Engineer: The target is a bacterial BFN domain-containing protein: MNKTVIEVHVRAVLPTTGGCAVFIGNSDKVFIVYVDQTVGSAITMFMREMSKERPLTHDLMAHLMTAVGAHVERVIINDLKNATYYARMIIAAENELQQKKIIELDARPSDCIAMATQQKAPIYVSQEVWDEVEDMSDVLRKMEEEGLKPEIDPESEATEEE

The starting design is an 87-residue minibinder: QREREEEEYEARVRRAEAAFKRAFAQMMEELEERMRRNGLGPDFLDFDDDDDLTEEEREMRRRYFRQFQRRLRAFLRAYERALAALR

How does it sit?

Analyst: It uses two helices and the loop between them. The first helix rests on target L14, T16, T17 and L148. The loop pairs its backbone with the target strand at Y34 and reaches R108 and S110. The second helix runs across target I32 and Y34 toward M136, V139 and M143. All structures and binding outcomes here are computed, not measured.

Engineer: What does E17A+L45M+F65L do?

Analyst: It is predicted to bind far worse, with no reliable pose. Originally, binder E17 touches target L148, L45 meets Y34, and F65 covers I32 and Y34. Disturbing the packing around that tyrosine may be costly, but the mutations cannot be separated.

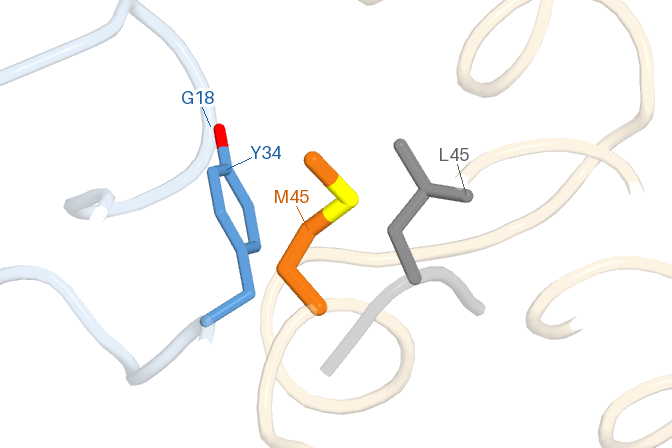
L45M near target G18 and Y34, with the old side chain gray, the new one orange and target residues blue. These views use one predicted model apiece and draw its polar contacts as dashes; the discussion ignores those that don't recur across predictions.

Engineer: And F20I+L45M?

Analyst: Again, expect a much weaker binder that has no dependable placement. In the baseline, binder F20 lies against target L148. Both mutants share L45M, so flexible methionine may suit target Y34 less than branched leucine, though it is never tested alone.

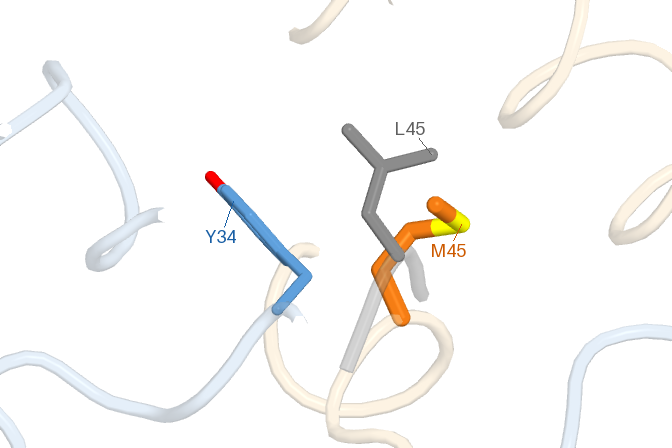
L45M beside target Y34.

Engineer: How about F47N+L83R?

Analyst: This mutant is predicted to bind better and becomes the baseline. Binder F47 packs against target V33, Y85 and P109; asparagine keeps the backbone pairing with Y34 and extends it to Y85. Arginine at 83 adds a salt bridge and a backbone hydrogen bond to target E146, which leucine only touches. Either mutation could supply the gain.

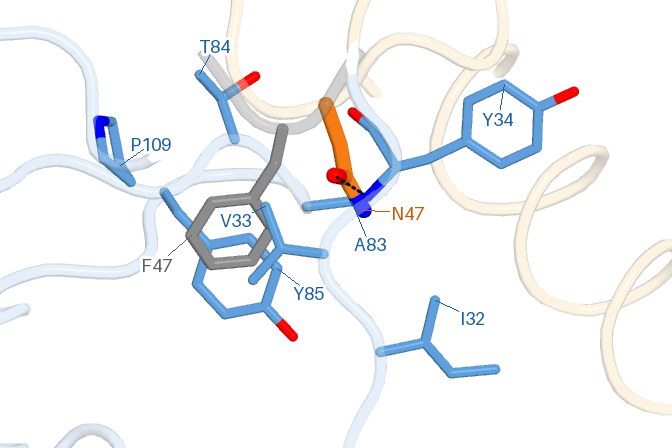
F47N among target V33, Y34, Y85 and P109.

Engineer: What happens with D48N+L76M?

Analyst: It is expected to be a far weaker binder. Binder D48 hydrogen-bonds to the side chain and backbone of target S110, whereas asparagine merely grazes D106, A107 and R108. Methionine retains leucine's contacts and adds target L148. That points toward D48N, since aspartate's negative charge suits the start of a helix, where S110 sits.

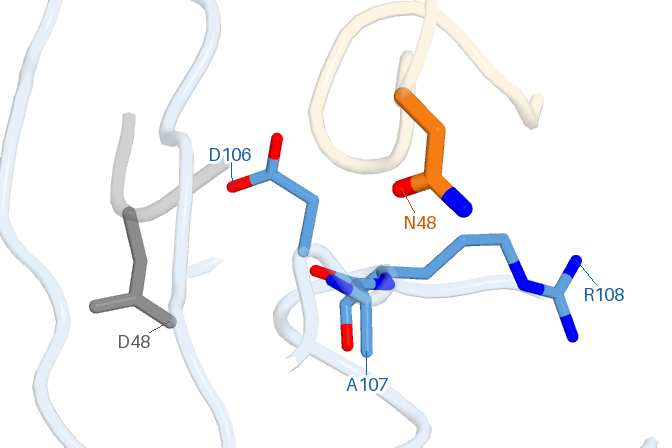
D48N near target D106, A107 and R108, with the old binder laid onto the new pose.

Engineer: And E55D+R73E+E80Q?

Analyst: The mutant is predicted to bind much worse. Binder R73 forms salt bridges with target E134 and D138; glutamate loses them and puts like charge beside E134. Q80 gives up the salt bridge to target K142, and the shorter D55 loses the hydrogen bond to N82. The charge reversal is a plausible main cause.

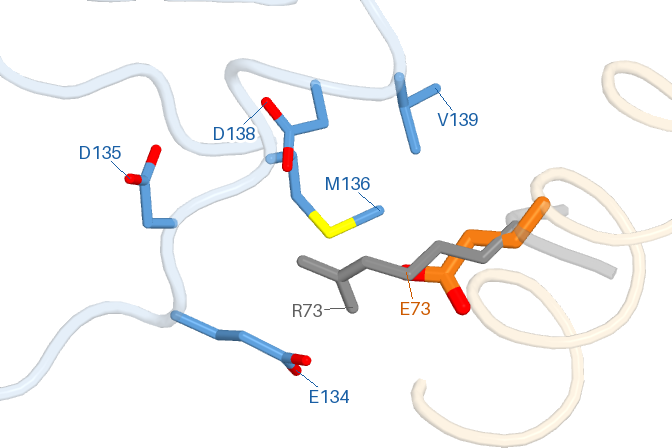
R73E by target E134, D135 and D138.

Engineer: What about R34E+N47Q+R83L?

Analyst: It is predicted to bind about as well, so the baseline stays. Binder position 34 has no lasting contact either way. Glutamine at 47 preserves the pairing with target Y34 and Y85 and adds a bond to A83's backbone. Leucine drops the salt bridge to target E146, which seems dispensable unless glutamine compensates.

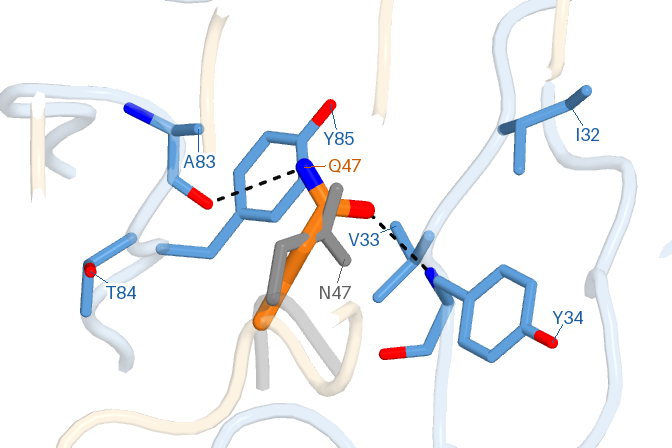
N47Q beside target Y34, A83 and Y85.

Engineer: How does N47G+D50S+E55I fare?

Analyst: It is expected to be a much weaker binder, and its position is uncertain. The baseline's D50 and E55 hydrogen-bond to target Y86 and N82. Serine may be too short and isoleucine's side chain cannot hydrogen-bond, while glycine could loosen the backbone that pairs with target Y34 and Y85.

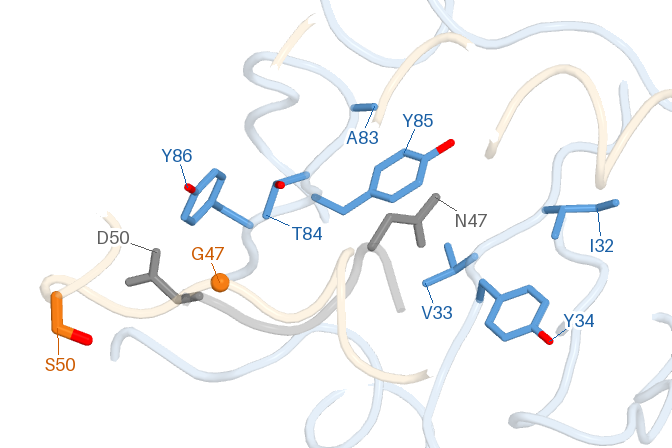
N47G and D50S near target Y34, Y85 and Y86, with the mutant laid onto the earlier pose.

Engineer: And E32R+D50E+R58A?

Analyst: This one is predicted to bind worse. Binder R32 loses glutamate's hydrogen bond to target T17, and neither E50 nor A58 keeps its predecessor's bond to Y86. Binder N47 also stops pairing with target Y85, suggesting that these polar contacts help position the loop.

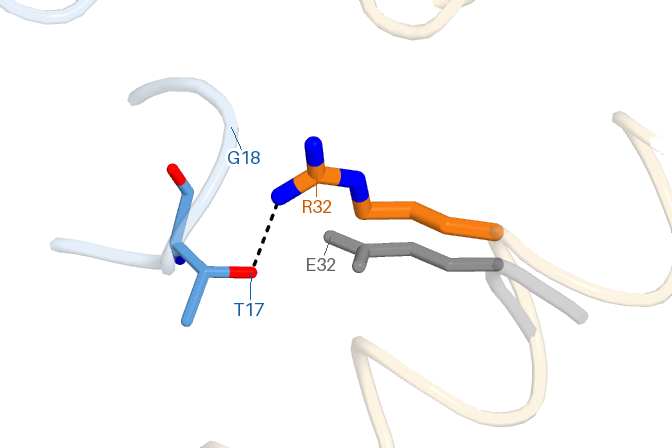
E32R near target T17 and G18.

Engineer: What does N47H+R62L+R83F do?

Analyst: It gives a predicted weaker binder. Histidine pairs with target Y34 but no longer with Y85, perhaps because its ring fits less readily than an amide. Binder L62 still touches target A83, while F83 keeps only packing against E146. Binder F65 also leaves target Y34.

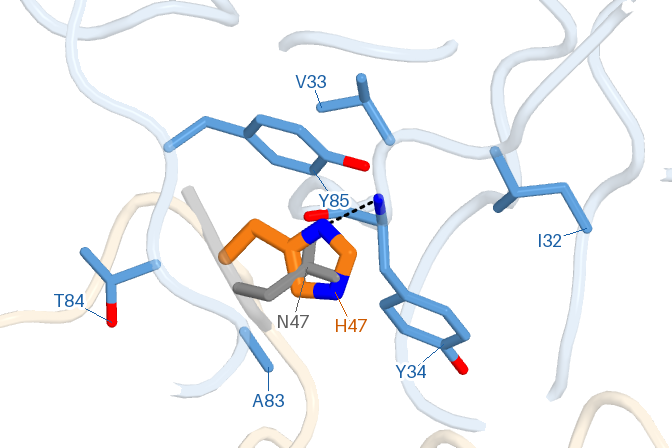
N47H among target V33, Y34, A83 and Y85.

Engineer: How about D43F+R83L?

Analyst: Binding is predicted to be far worse, and no trustworthy pose emerges. R83L removes the charge facing target E146, but an earlier mutant tolerates that, so suspicion falls on D43F. Binder D43 only brushes target G18, so its contacts do not explain the loss.

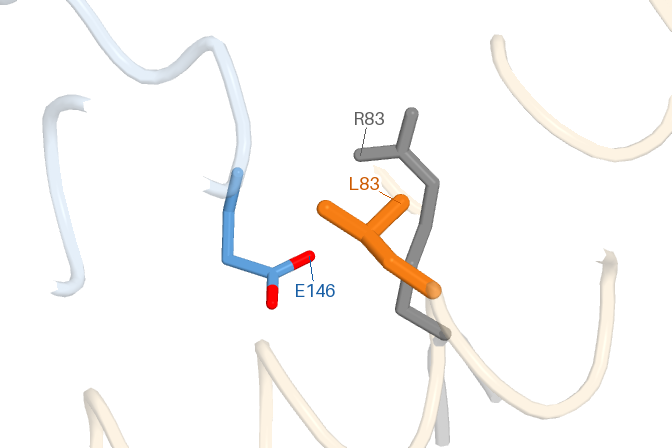
R83L beside target E146, with the mutant laid onto the earlier pose.

Engineer: And M28I+R61Q+R83H?

Analyst: A much weaker binder is expected. Binder M28 spans target T16 and T17, while the shorter, branched isoleucine reaches only T16. Histidine loses arginine's bonds to target E146, and binder position 61 stays marginal. Methionine's reach may matter, though these small changes hardly explain so large a drop.

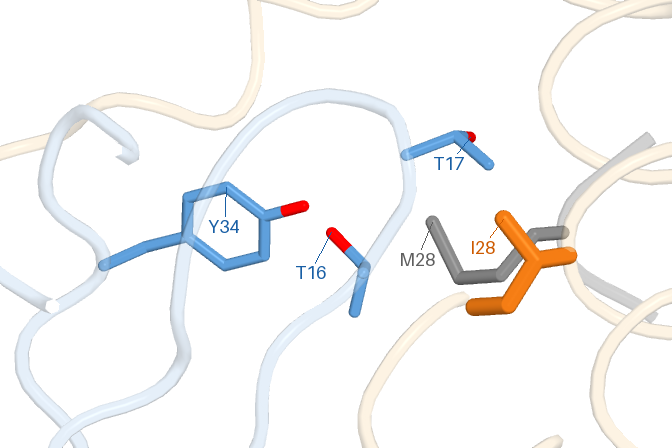
M28I near target T16, T17 and Y34.

Engineer: What happens with M28Q+R73K+Y79V?

Analyst: It is predicted to bind far worse, without a credible pose. Glutamine makes binder position 28 polar. Lysine keeps the charge at 73 but may not reproduce arginine's network with target E134, D135 and D138. Valine is much smaller than the tyrosine lying against target E146 and L148. Any could contribute.

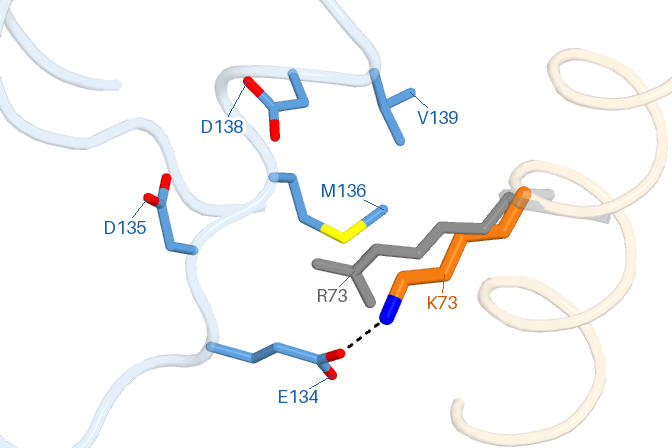
R73K by target E134, D135 and D138.

Engineer: And E32Y+Q69L?

Analyst: Predicted binding is essentially unchanged, and neither mutation is kept. Binder Y32 replaces the hydrogen bond to target T17 with bonds to T16, Y34 and G18's backbone. L69 trades a hydrogen bond to target E134 for broader packing across I32, E134 and M136. The exchanges appear to balance.

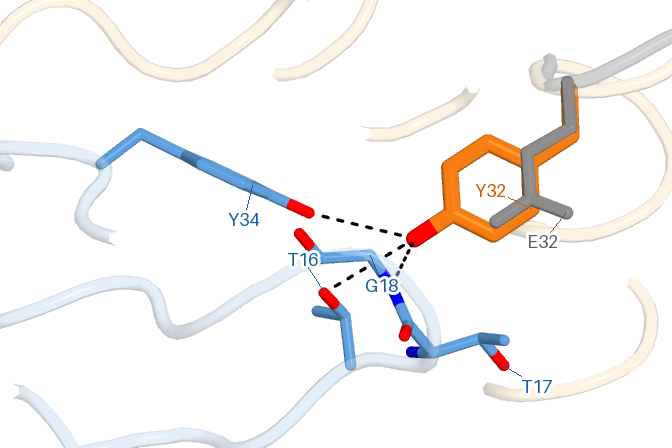
E32Y among target T16, T17, G18 and Y34.

Engineer: What about M28S+D43L?

Analyst: The mutant is expected to be a far weaker binder, and its pose shifts. Small serine loses target T17. Binder L43 and F44 move onto target Y34 as L45 leaves it, and binder E32 loses its bond to T17. The new hydrophobic contacts apparently cannot make up for the old arrangement.

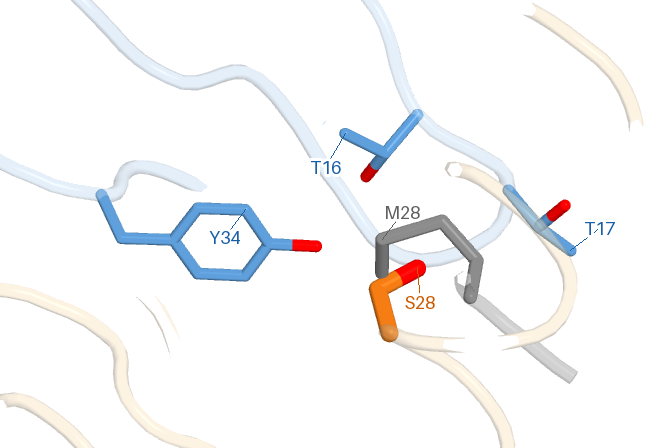
M28S near target T16, T17 and Y34.

Engineer: How does D46I+Q69L+R83Q fare?

Analyst: It is predicted to bind better, making it the baseline. Binder D46 sits near the like-charged target D36; isoleucine removes that repulsion and packs against Y34, V35 and D36. L69 again spreads over target I32, E134 and M136, while Q83 barely reaches E146. Since Q69L brings no net gain alongside E32Y, D46I is the likeliest contributor, though not isolated.

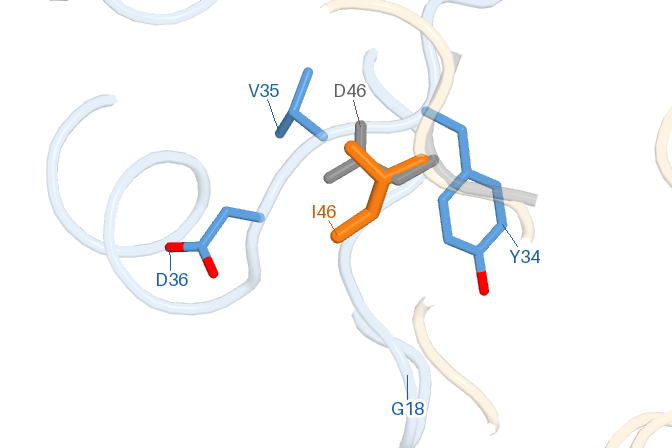
D46I against target Y34, V35 and D36.

Engineer: And F24L+E80V+Q83R?

Analyst: This is expected to be a stronger binder, and it takes over as the baseline. The pose shifts: binder L24 keeps target L14 but loses T16, and F20 joins it on L14. Valine at 80 exchanges the salt bridge with target K142 for packing on K142 and M143, escaping the like-charged E145. Binder R83 now rests on target L148. The gain may reflect better nonpolar fit overall.

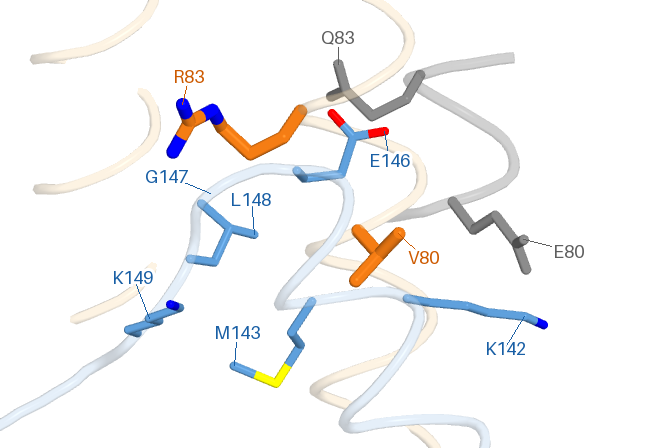
E80V and Q83R near target K142, M143, E146 and L148.

Engineer: What does E3R+D49P+R77D do?

Analyst: It is predicted to bind worse. Binder positions 3 and 77 contribute little direct contact. Proline at 49 leaves target R108 for T84, Y86 and P109, while neighbouring binder D48 and D50 lose packing on P109 and Y86. Its rigid ring may distort the loop.

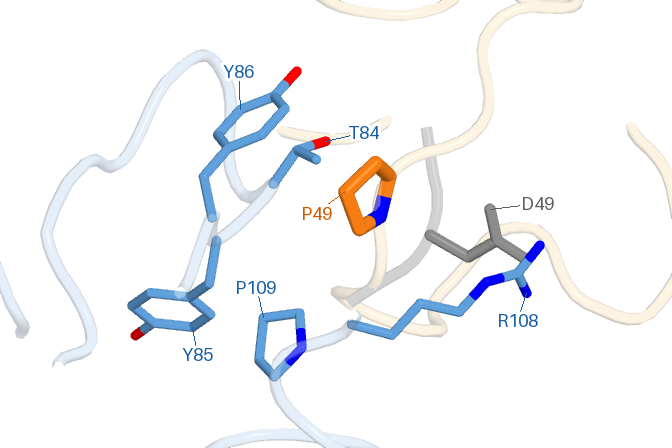
D49P among target T84, Y86, R108 and P109.

Engineer: And F68L+V80L+R83Q?

Analyst: Expect a far weaker binder, with no convincing pose. Leucine removes the binder ring that meets target Y34, and L80 may crowd K142 and M143 where valine fits. R83Q could lose target L148, but it appears in an earlier improvement, making the other mutations likelier causes.

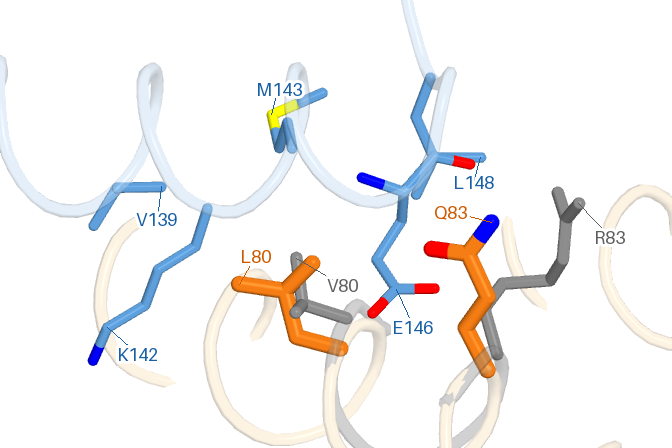
V80L and R83Q near target K142, M143 and L148, with the mutant laid onto the earlier pose.

Engineer: Which design comes out best?

Analyst: The one carrying F24L+D46I+F47N+Q69L+E80V+L83R relative to the start. It is predicted to bind far better, with a confidently modelled interface: QREREEEEYEARVRRAEAAFKRALAQMMEELEERMRRNGLGPDFLINDDDDDLTEEEREMRRRYFRQFLRRLRAFLRAYVRARAALR

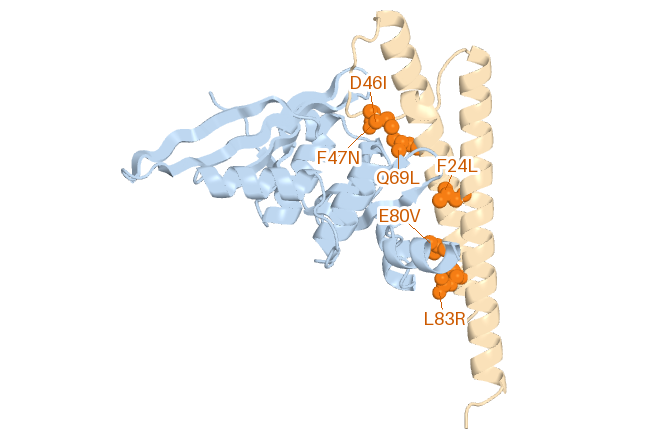
The final complex, with the target pale blue, the binder pale orange and side chains that differ from the start as orange spheres.

Engineer: What does this target want from a binder?

Analyst: The predictions favor a loop that pairs with the backbone of target Y34 and Y85, with asparagine or glutamine at binder 47 and aspartate at 48 to engage target S110. Around target Y34 and I32, they favor hydrophobic binder residues: L45, I46, F65 and F68.

Along the helices, they favor binder F20 and L24 on target L14, M28 on T16, and L76 and V80 on the patch from V139 to M143, with Y79 on L148. Binder R73 suits the acidic region around target E134, whereas position 83 is more flexible.

Mutants are predicted to suffer when they carry negative charge at binder 73, shorter or polar replacements for M28, hydrophobic residues at 43, or glycine or proline in the contact loop. An acid facing target D36 also seems best avoided. Because the mutations always come in groups, each single-position preference remains an inference.